# A nanobody against a DUF5678 domain-containing protein

A methionine in one strand of the target, a DUF5678 domain-containing protein from the Patescibacteria group, offers a binder both a nonpolar side chain and a backbone available for hydrogen bonding. All structures and binding outcomes here are computed, not measured.

Target sequence: MRMAIDWTNILKKYKGLWVALLDDQKTVVGSGMSLVKALEQARKKGYENPIMMKVPTKVLPYIGGFCV

Starting nanobody: DVQLVESGGGLVQPGGSLRLSCAASGRTVSTDPMGWFRQAPGKAREFVVAILRGVTIIDAVSLEGRFTISRDNAKNTVYLQINSLRPEDTAVYYCASSSDLSLADNPGDLSGWYWGQGTLVTVSS

Backbone model:
């Protein structure tokens, strides 16, 4: 069984923003209107090279990227 | 001139792993934007992962932790590690490069990238 990552809260809370994630891809350690702003926030917390993602502005009706 | 040569594609079983390589020339993988895209049959080419400004950038739909970009700066080579392979991952995988750091804000903009020829990954039981 493929585990759905619980991104529902991230997609709602950070809609339209850049987020910096830990390697678990669930823990947000920075956010902002640009990659640079989100990255700066993460680095202030001691996370030098987080995973960066731009959260889409519209939440799709399905999660996990599968198209049915 | 920019050249990107992908290798490592092939036939793999579901649940397996594969590492793709991209040997670059005309770009410096340690400083230039480098990324991976894929195109499944009948689908648009889609962004998978990139590295630029010292950080990894992913698309939300590929976030299951299965795709990892890395580099070997001494060999000027970029890698894509694909784990827990699924039939839906079947696609031609393209290495991409740019000199435009503004691509960080919209890596899915296909017009900003230089492309390799691609390497086919087939996931089938």
């Amino acid at each position: 069984m493929r585990m759905a990552i619980d991104w529902t809260n991230i997609l709602k809370k950070y809609k339209g923003l850049w987020v910096a994630l830990l390697d678990d891809q669930k823990t947000v350690v920075g956010s902002g209107m640009s990659l640079v702003k989100a990255l700066e926030q993460a680095r202030k917390k001691g996370y030098e090279n987080p995973i960066m993602m731009k959260v889409p502005t519209k939440v799709l009706p399905y999660i996990g990227g599968f198209c049915v | 001139d920019v050249q990107l040569v992908e290798s490592g594609g092939g036939l793999v079983q579901p649940g397996g792993s594969l590492r793709l390589s991209c040997a670059a020339s005309g770009r410096t993988v340690s400083t230039d934007p480098m990324g991976w895209f894929r195109q499944a049959p009948g689908k648009a080419r889609e962004f998978v992962v990139a590295i630029l400004r010292g950080v990894t950038i992913i698309d939300a739909v590929s976030l299951e932790g299965r795709f990892t970009i890395s580099r070997d700066n001494a060999k000027n080579t970029v890698y894509l590690q694909i784990n827990s392979l699924r039939p839906e991952d079947t696609a031609v995988y393209y290495c991409a490069s740019s000199s435009d750091l503004s691509l960080a804000d919209n890596p899915g903009d296909l017009s900003g990238w230089y492309w390799g020829q691609g390497t086919l990954v087939t996931v089938s039981s």

Numbering is sequential along each chain, and residues belong to the nanobody unless marked as the target's. Initially, Thr56 and Ile58 in the CDR2 loop form backbone hydrogen bonds with that methionine, target Met52.

## p.Gly54Pro, p.Val55Ala and p.Ile58Val

Gly54 grazes target Asn49, Val55 rests on target Leu39 and Met52, and Ile58 on target Ile51. What do a proline and two smaller side chains do?

They are predicted to impair binding severely, leaving no reliable pose. Backbone strain or lost packing could be responsible.

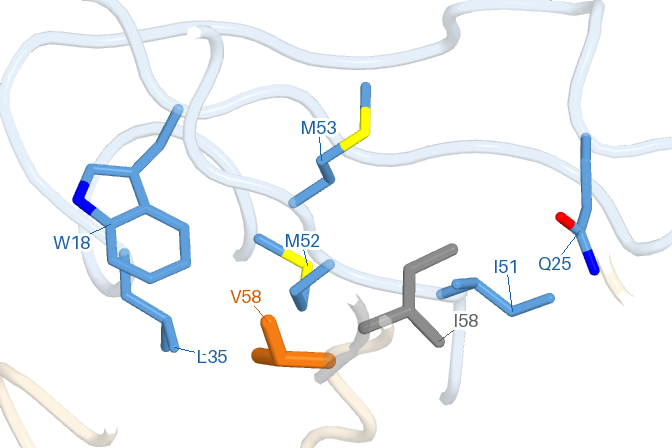
p.Ile58Val overlaid on the earlier pose, with the old side chain gray, the new orange, and target residues, including Ile51 and Met52, blue. The close-ups each come from a single predicted structure, whose polar contacts are dashed; the text goes by what most predictions agree on, which may be fewer bonds.

## p.Thr56Asp and p.Asp105Lys

Thr56 pairs with target Met52, while Asp105 in CDR3 brushes target Trp18 and Leu35. How do new charges fare here?

This variant is predicted to impair binding greatly and cannot be placed with confidence. Either charge may suit its surroundings poorly.

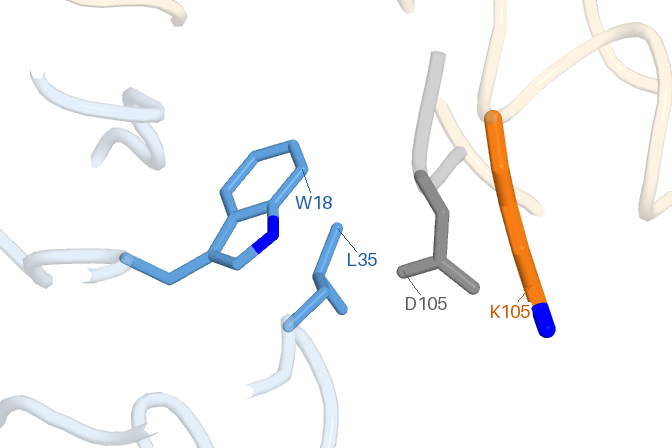
p.Asp105Lys overlaid on the earlier pose, with target Trp18 and Leu35.

## p.Ile57Trp and p.Ile58Tyr

Ile57 lies against target Trp18 and Leu35, and Ile58 against target Ile51. What if both become aromatic?

The pair is predicted to impair binding sharply. No dependable pose emerges, perhaps because the rings crowd the paired backbones.

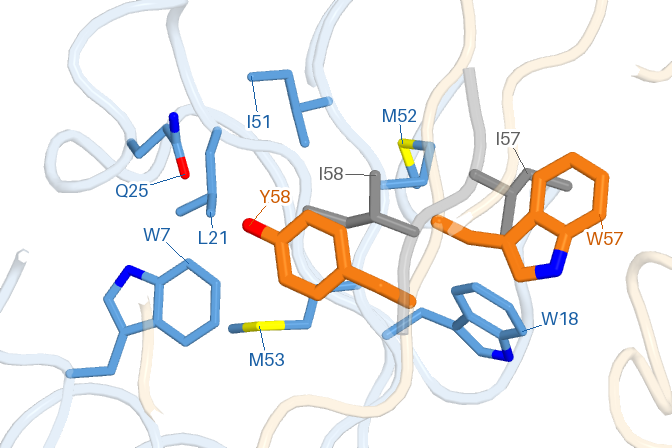
p.Ile57Trp and p.Ile58Tyr with target Trp18, Ile51 and Met53.

## p.Gly54Arg, p.Val55Ile and p.Ile58Tyr

Gly54 skims target Asn49, Val55 meets target Leu39 and Met52, and Ile58 meets target Ile51. What follows from enlarging all three?

Doing so is predicted to impair binding. The pose is uncertain, so crowding is only a possible cause.

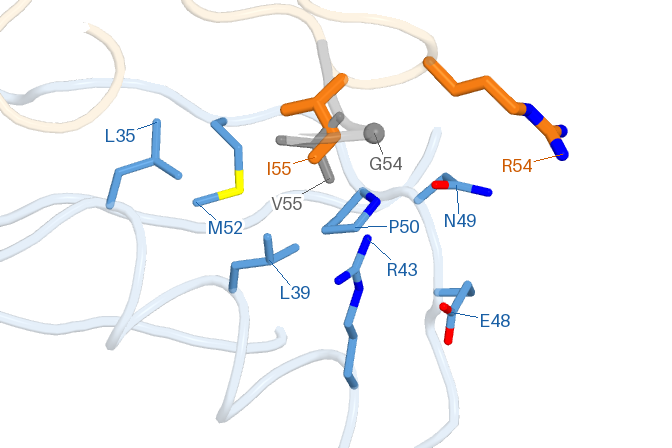
p.Val55Ile and p.Gly54Arg with target Leu39, Asn49 and Met52.

## p.Thr56Ile and p.Ile57Glu

Thr56 bonds to target Met52, and Ile57 contacts target Trp18 and Leu35. What happens when the polar and nonpolar positions trade places?

The exchange is predicted to impair binding heavily, with no convincing pose. Burying glutamate against nonpolar residues is probably costly.

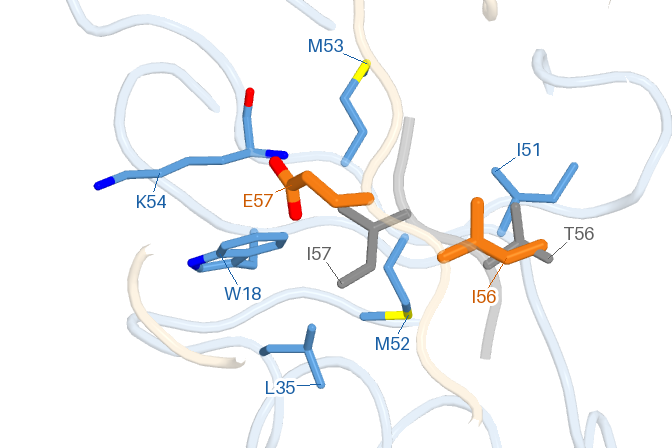
p.Thr56Ile and p.Ile57Glu overlaid on the earlier pose, with target Trp18 and Met52.

## p.Ile57Glu and p.Ile58Val

Ile57 covers target Trp18 and Leu35, and Ile58 target Ile51. How does glutamate fare beside a shortened neighbor?

This combination too is predicted to impair binding severely, and its pose is unresolved. Suspicion falls on the shared glutamate, though neither variant isolates it.

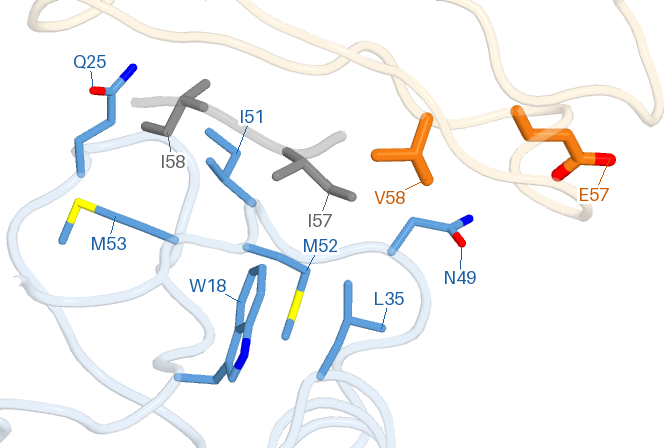
p.Ile57Glu and p.Ile58Val overlaid on the earlier pose, with target Trp18, Leu35 and Ile51.

## p.Arg53Lys

Arg53 in CDR2 lightly touches target Leu35, Val36 and Arg43. What does a different positive side chain do?

Lysine is predicted to improve binding and is carried forward. The pose shifts: Lys53 grazes target Arg43 and Asn49, and Leu103 settles against target Leu35. The slimmer side chain may allow better seating.

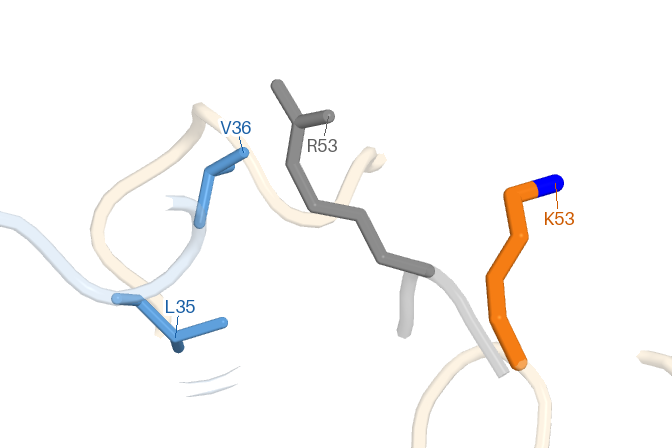
p.Arg53Lys with target Leu35 and Val36.

## p.Ile58Arg

In the best design so far, Ile58 rests on target Ile51 and Met53. How does arginine compare?

It is predicted to impair binding. Arg58 keeps those contacts and the backbone bond, reaches target Trp7 and hydrogen-bonds to target Gln25. Partly burying its charge may cost more than these additions repay.

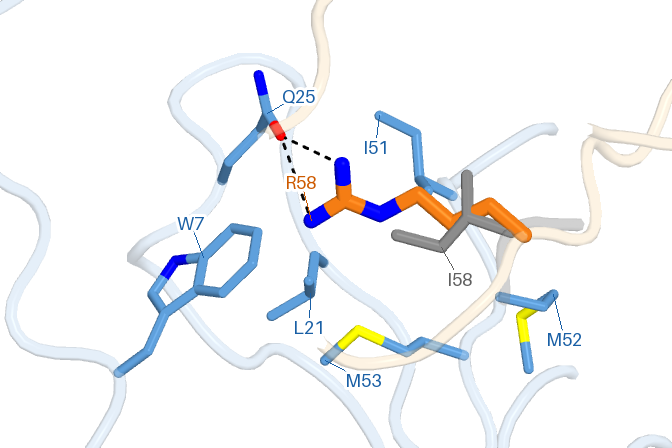
p.Ile58Arg with target Trp7, Gln25, Ile51 and Met53.

## p.Pro33Leu, p.Thr56Gln and p.Asp105Ser

Pro33 in CDR1 and Asp105 have no lasting target contact at this point, while Thr56 pairs with target Met52. What comes of replacing them?

Together the edits are predicted to improve binding, and all are kept. Gln56 retains the backbone bond, Ser105 brushes target Trp18 and Leu35, and Leu103 leaves target Leu35. Removing a charge near that nonpolar patch may help, but no edit can be credited alone.

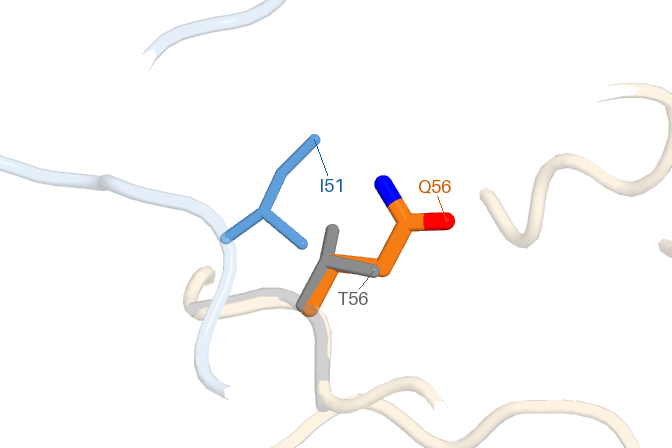
p.Thr56Gln with target Ile51.

## p.Val29Ile, p.Gln56Thr and p.Ser105Asp

Val29 in CDR1 lacks a stable contact, Gln56 pairs with target Met52, and Ser105 skims target Trp18 and Leu35. What do an added carbon and two reversions bring?

The variant is predicted to impair binding. Asp105 hydrogen-bonds to target Trp18 and the backbone of target Leu35, but these bonds may not offset stripping water from its charge.

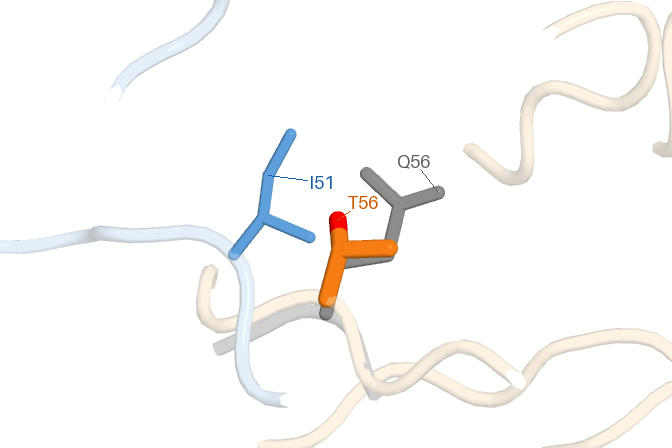
p.Gln56Thr with target Ile51.

## p.Thr28Ser and p.Leu101Asp

Neither Thr28 in CDR1 nor Leu101 in CDR3 touches the target consistently. What is the effect of editing them?

These edits are predicted to improve binding and join the best design so far. Neither new residue makes a lasting contact, so the interface does not explain the gain.

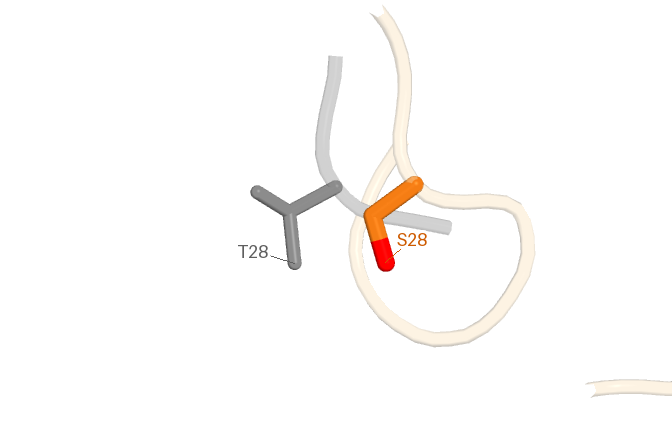
p.Thr28Ser, with no target residue near enough to draw.

## p.Gly54Trp, p.Asp59Glu and p.Ser105Leu

Light contacts link Gly54 to target Asn49, Asp59 in CDR2 to target Met53, and Ser105 to target Trp18 and Leu35. What if each grows?

The larger set is predicted to impair binding greatly. No trustworthy pose remains, possibly because the loop cannot accommodate tryptophan in place of glycine.

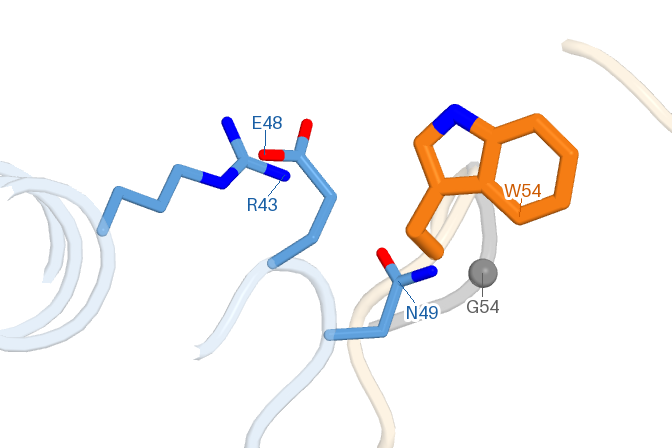
p.Gly54Trp overlaid on the earlier pose, with target Arg43, Glu48 and Asn49.

## p.Gly54Ser, p.Ile57Phe and p.Ile58Leu

Gly54 grazes target Asn49, Ile57 now rests on target Trp18, and Ile58 on target Ile51 and Met53. How do serine and two nonpolar substitutes fare?

They are predicted to impair binding markedly. In a shifted pose, Ser54 meets target Asn49, Ser105 meets target Leu35, and Phe57 trades target Trp18 for target Leu35 and Met52. Leu58 loses target Met53, suggesting that shape matters alongside hydrophobicity.

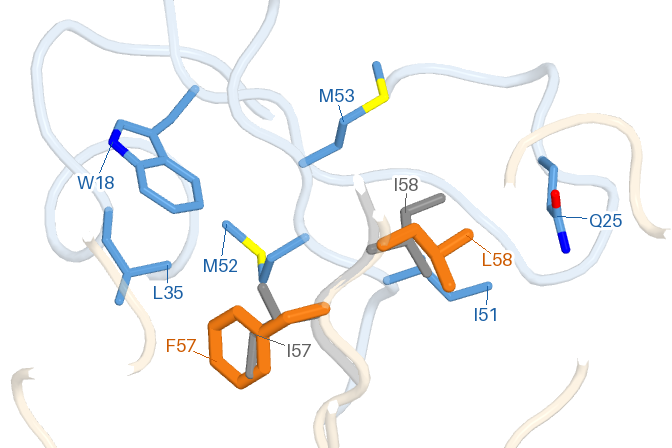
p.Ile57Phe and p.Ile58Leu with target Trp18, Leu35 and Ile51.

## p.Gly54Ser, p.Ile57Leu and p.Ile58Thr

Again Gly54 borders target Asn49, Ile57 target Trp18, and Ile58 target Ile51 and Met53. What about serine with leucine and threonine?

This trio is predicted to impair binding severely. The pose moves, Ser54 hydrogen-bonds to target Asn49, and Leu57 keeps target Trp18. Thr58 loses target Met53, which may contribute, as may losing glycine's flexibility.

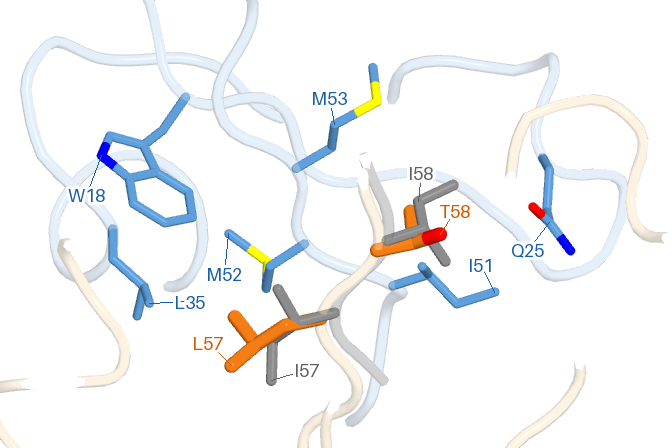
p.Ile57Leu and p.Ile58Thr with target Trp18, Ile51 and Met53.

## p.Gly54Arg, p.Ile58Leu and p.Ser105Asp

Gly54 skims target Asn49, Ile58 spans target Ile51 and Met53, and Ser105 brushes target Trp18 and Leu35. What do two charges and an isomer do?

They are predicted to impair binding greatly. Arg54 lies against target Asn49, Asp105 regains its hydrogen bonds, and both Asp105 and Ile57 contact target Leu35. Yet Leu58 again misses target Met53, a plausible part of the cost.

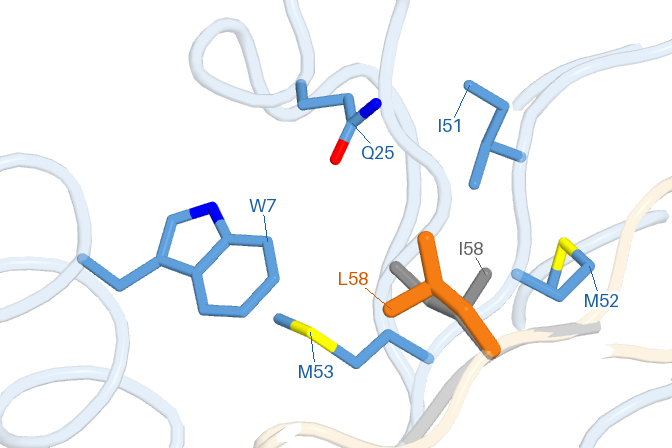
p.Ile58Leu with target Ile51, Met52 and Met53.

## p.Gly54Arg, p.Ile57Asn and p.Ser105Gln

Gly54 borders target Asn49, Ile57 leans on target Trp18, and Ser105 grazes target Trp18 and Leu35. How does an all-polar set compare?

It is predicted to impair binding sharply and yields no credible pose. Asparagine probably replaces isoleucine poorly against the aromatic ring.

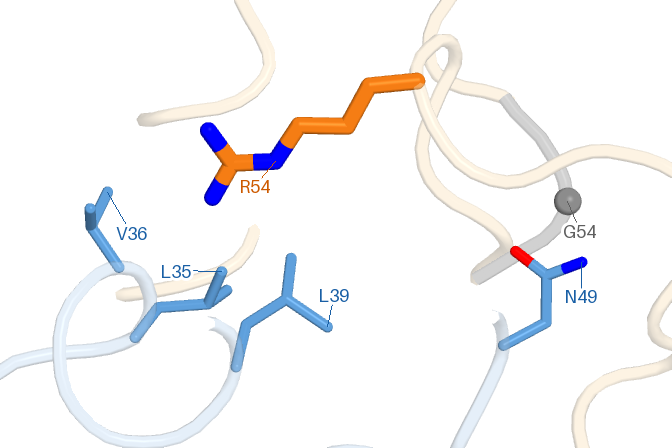
p.Gly54Arg overlaid on the earlier pose, with target Leu39 and Asn49.

## p.Asp59Pro and p.Gly108Ser

Asp59 just reaches target Met53, and Gly108 in CDR3 has no persistent contact. What if both become less flexible?

Binding is predicted to stay about the same, and the edits are not kept. Pro59 brushes target Trp7 and Met53 while framework Leu63 loses its packing on both, so small effects may cancel.

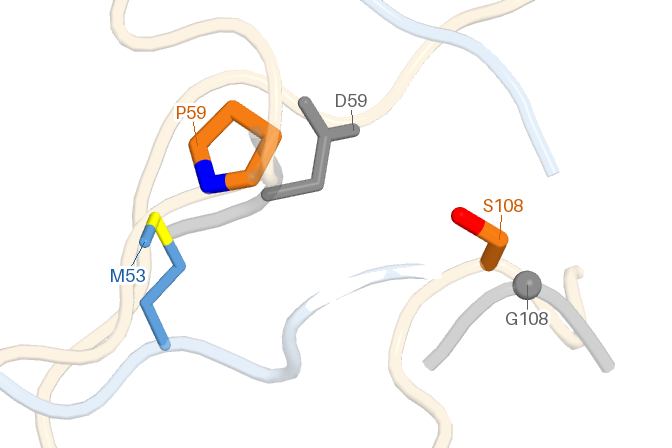
p.Asp59Pro and p.Gly108Ser with target Met53.

## p.Asp59Met and p.Ala104Trp

Asp59 grazes target Met53, and Ala104 in CDR3 skims target Trp18 and Leu35. What do larger nonpolar side chains bring?

The pair is predicted to impair binding. Met59 meets target Lys54, and Trp104 covers target Leu35 and Leu39. As the pose shifts, Ile58 gains target Trp7 and a backbone bond to target Lys54, and Ala60 gains target Met53. Leu63 loses target Trp7 and Met53, and the rearrangement may cost more than it returns.

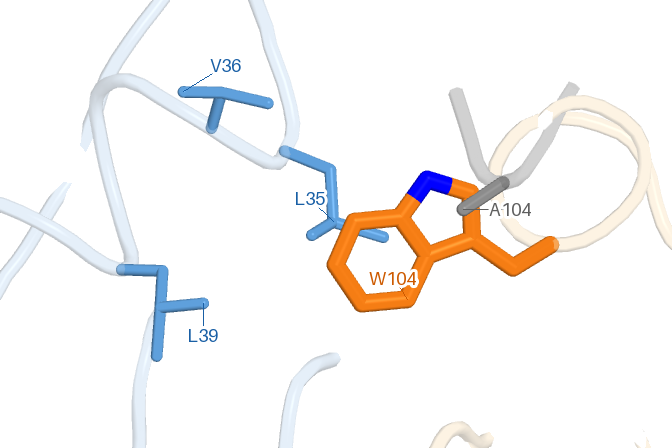
p.Ala104Trp with target Leu35, Val36 and Leu39.

## p.Lys53Arg, p.Gln56Thr and p.Ser105Asp

Lys53 brushes target Asn49, Gln56 pairs with target Met52, and Ser105 grazes target Trp18 and Leu35. What happens when all three revert?

Reverting is predicted to impair binding. The pose shifts, Ile57 reaches target Leu35, and Asp105 hydrogen-bonds to target Trp18 and Leu35. Its charge may again be costly, though the edits are not separated.

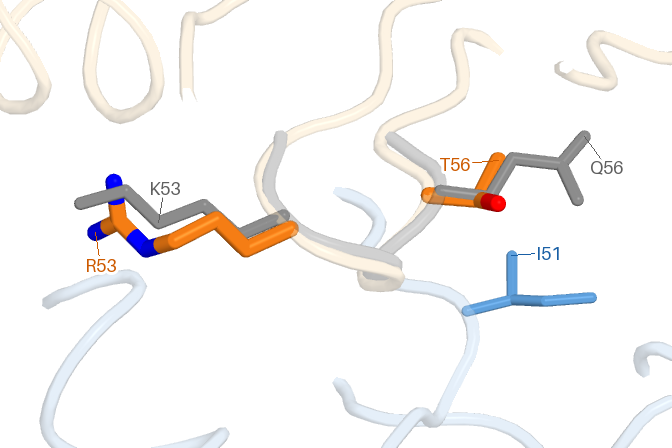
p.Gln56Thr and p.Lys53Arg with target Ile51.

## The design and its interface

The best design overall carries p.Thr28Ser, p.Pro33Leu, p.Arg53Lys, p.Thr56Gln, p.Leu101Asp and p.Asp105Ser. Together these are predicted to improve binding greatly over the start, with moderate confidence in the modelled interface.

Final nanobody: DVQLVESGGGLVQPGGSLRLSCAASGRSVSTDLMGWFRQAPGKAREFVVAILKGVQIIDAVSLEGRFTISRDNAKNTVYLQINSLRPEDTAVYYCASSSDDSLASNPGDLSGWYWGQGTLVTVSS

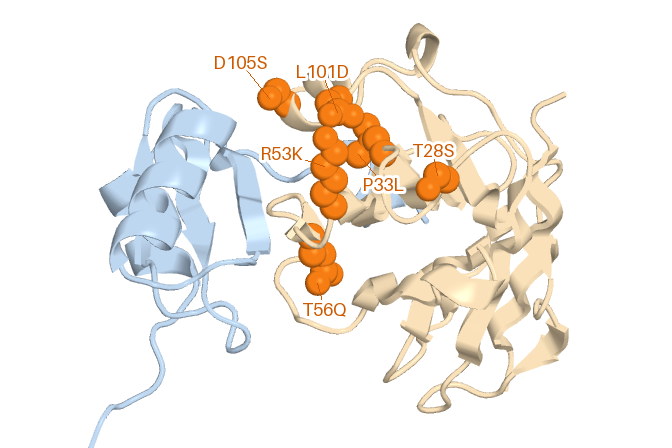
The final complex, with the target pale blue, the binder pale orange and the changed side chains as orange spheres.

The predictions favor a CDR2 that pairs with target Met52 through the backbones of Gln56 and Ile58. They favor branched nonpolar side chains around it: Val55 on target Leu39, Asn49 and Met52, Ile57 on target Trp18, and Ile58 on target Ile51 and Met53. The framework extends this surface, with Ala60 on target Pro56, Leu63 on target Trp7 and Met53, and Glu64 on target Trp7.

Single edits support lysine over arginine at binder position 53 and isoleucine over arginine at 58. Combined edits suggest, less firmly, keeping Gly54, preferring Gln56 with an uncharged Ser105, and avoiding polar or aromatic replacements for the two isoleucines. Extra contacts alone do not earn better predicted binding, particularly when they bring charge against this target's nonpolar patches.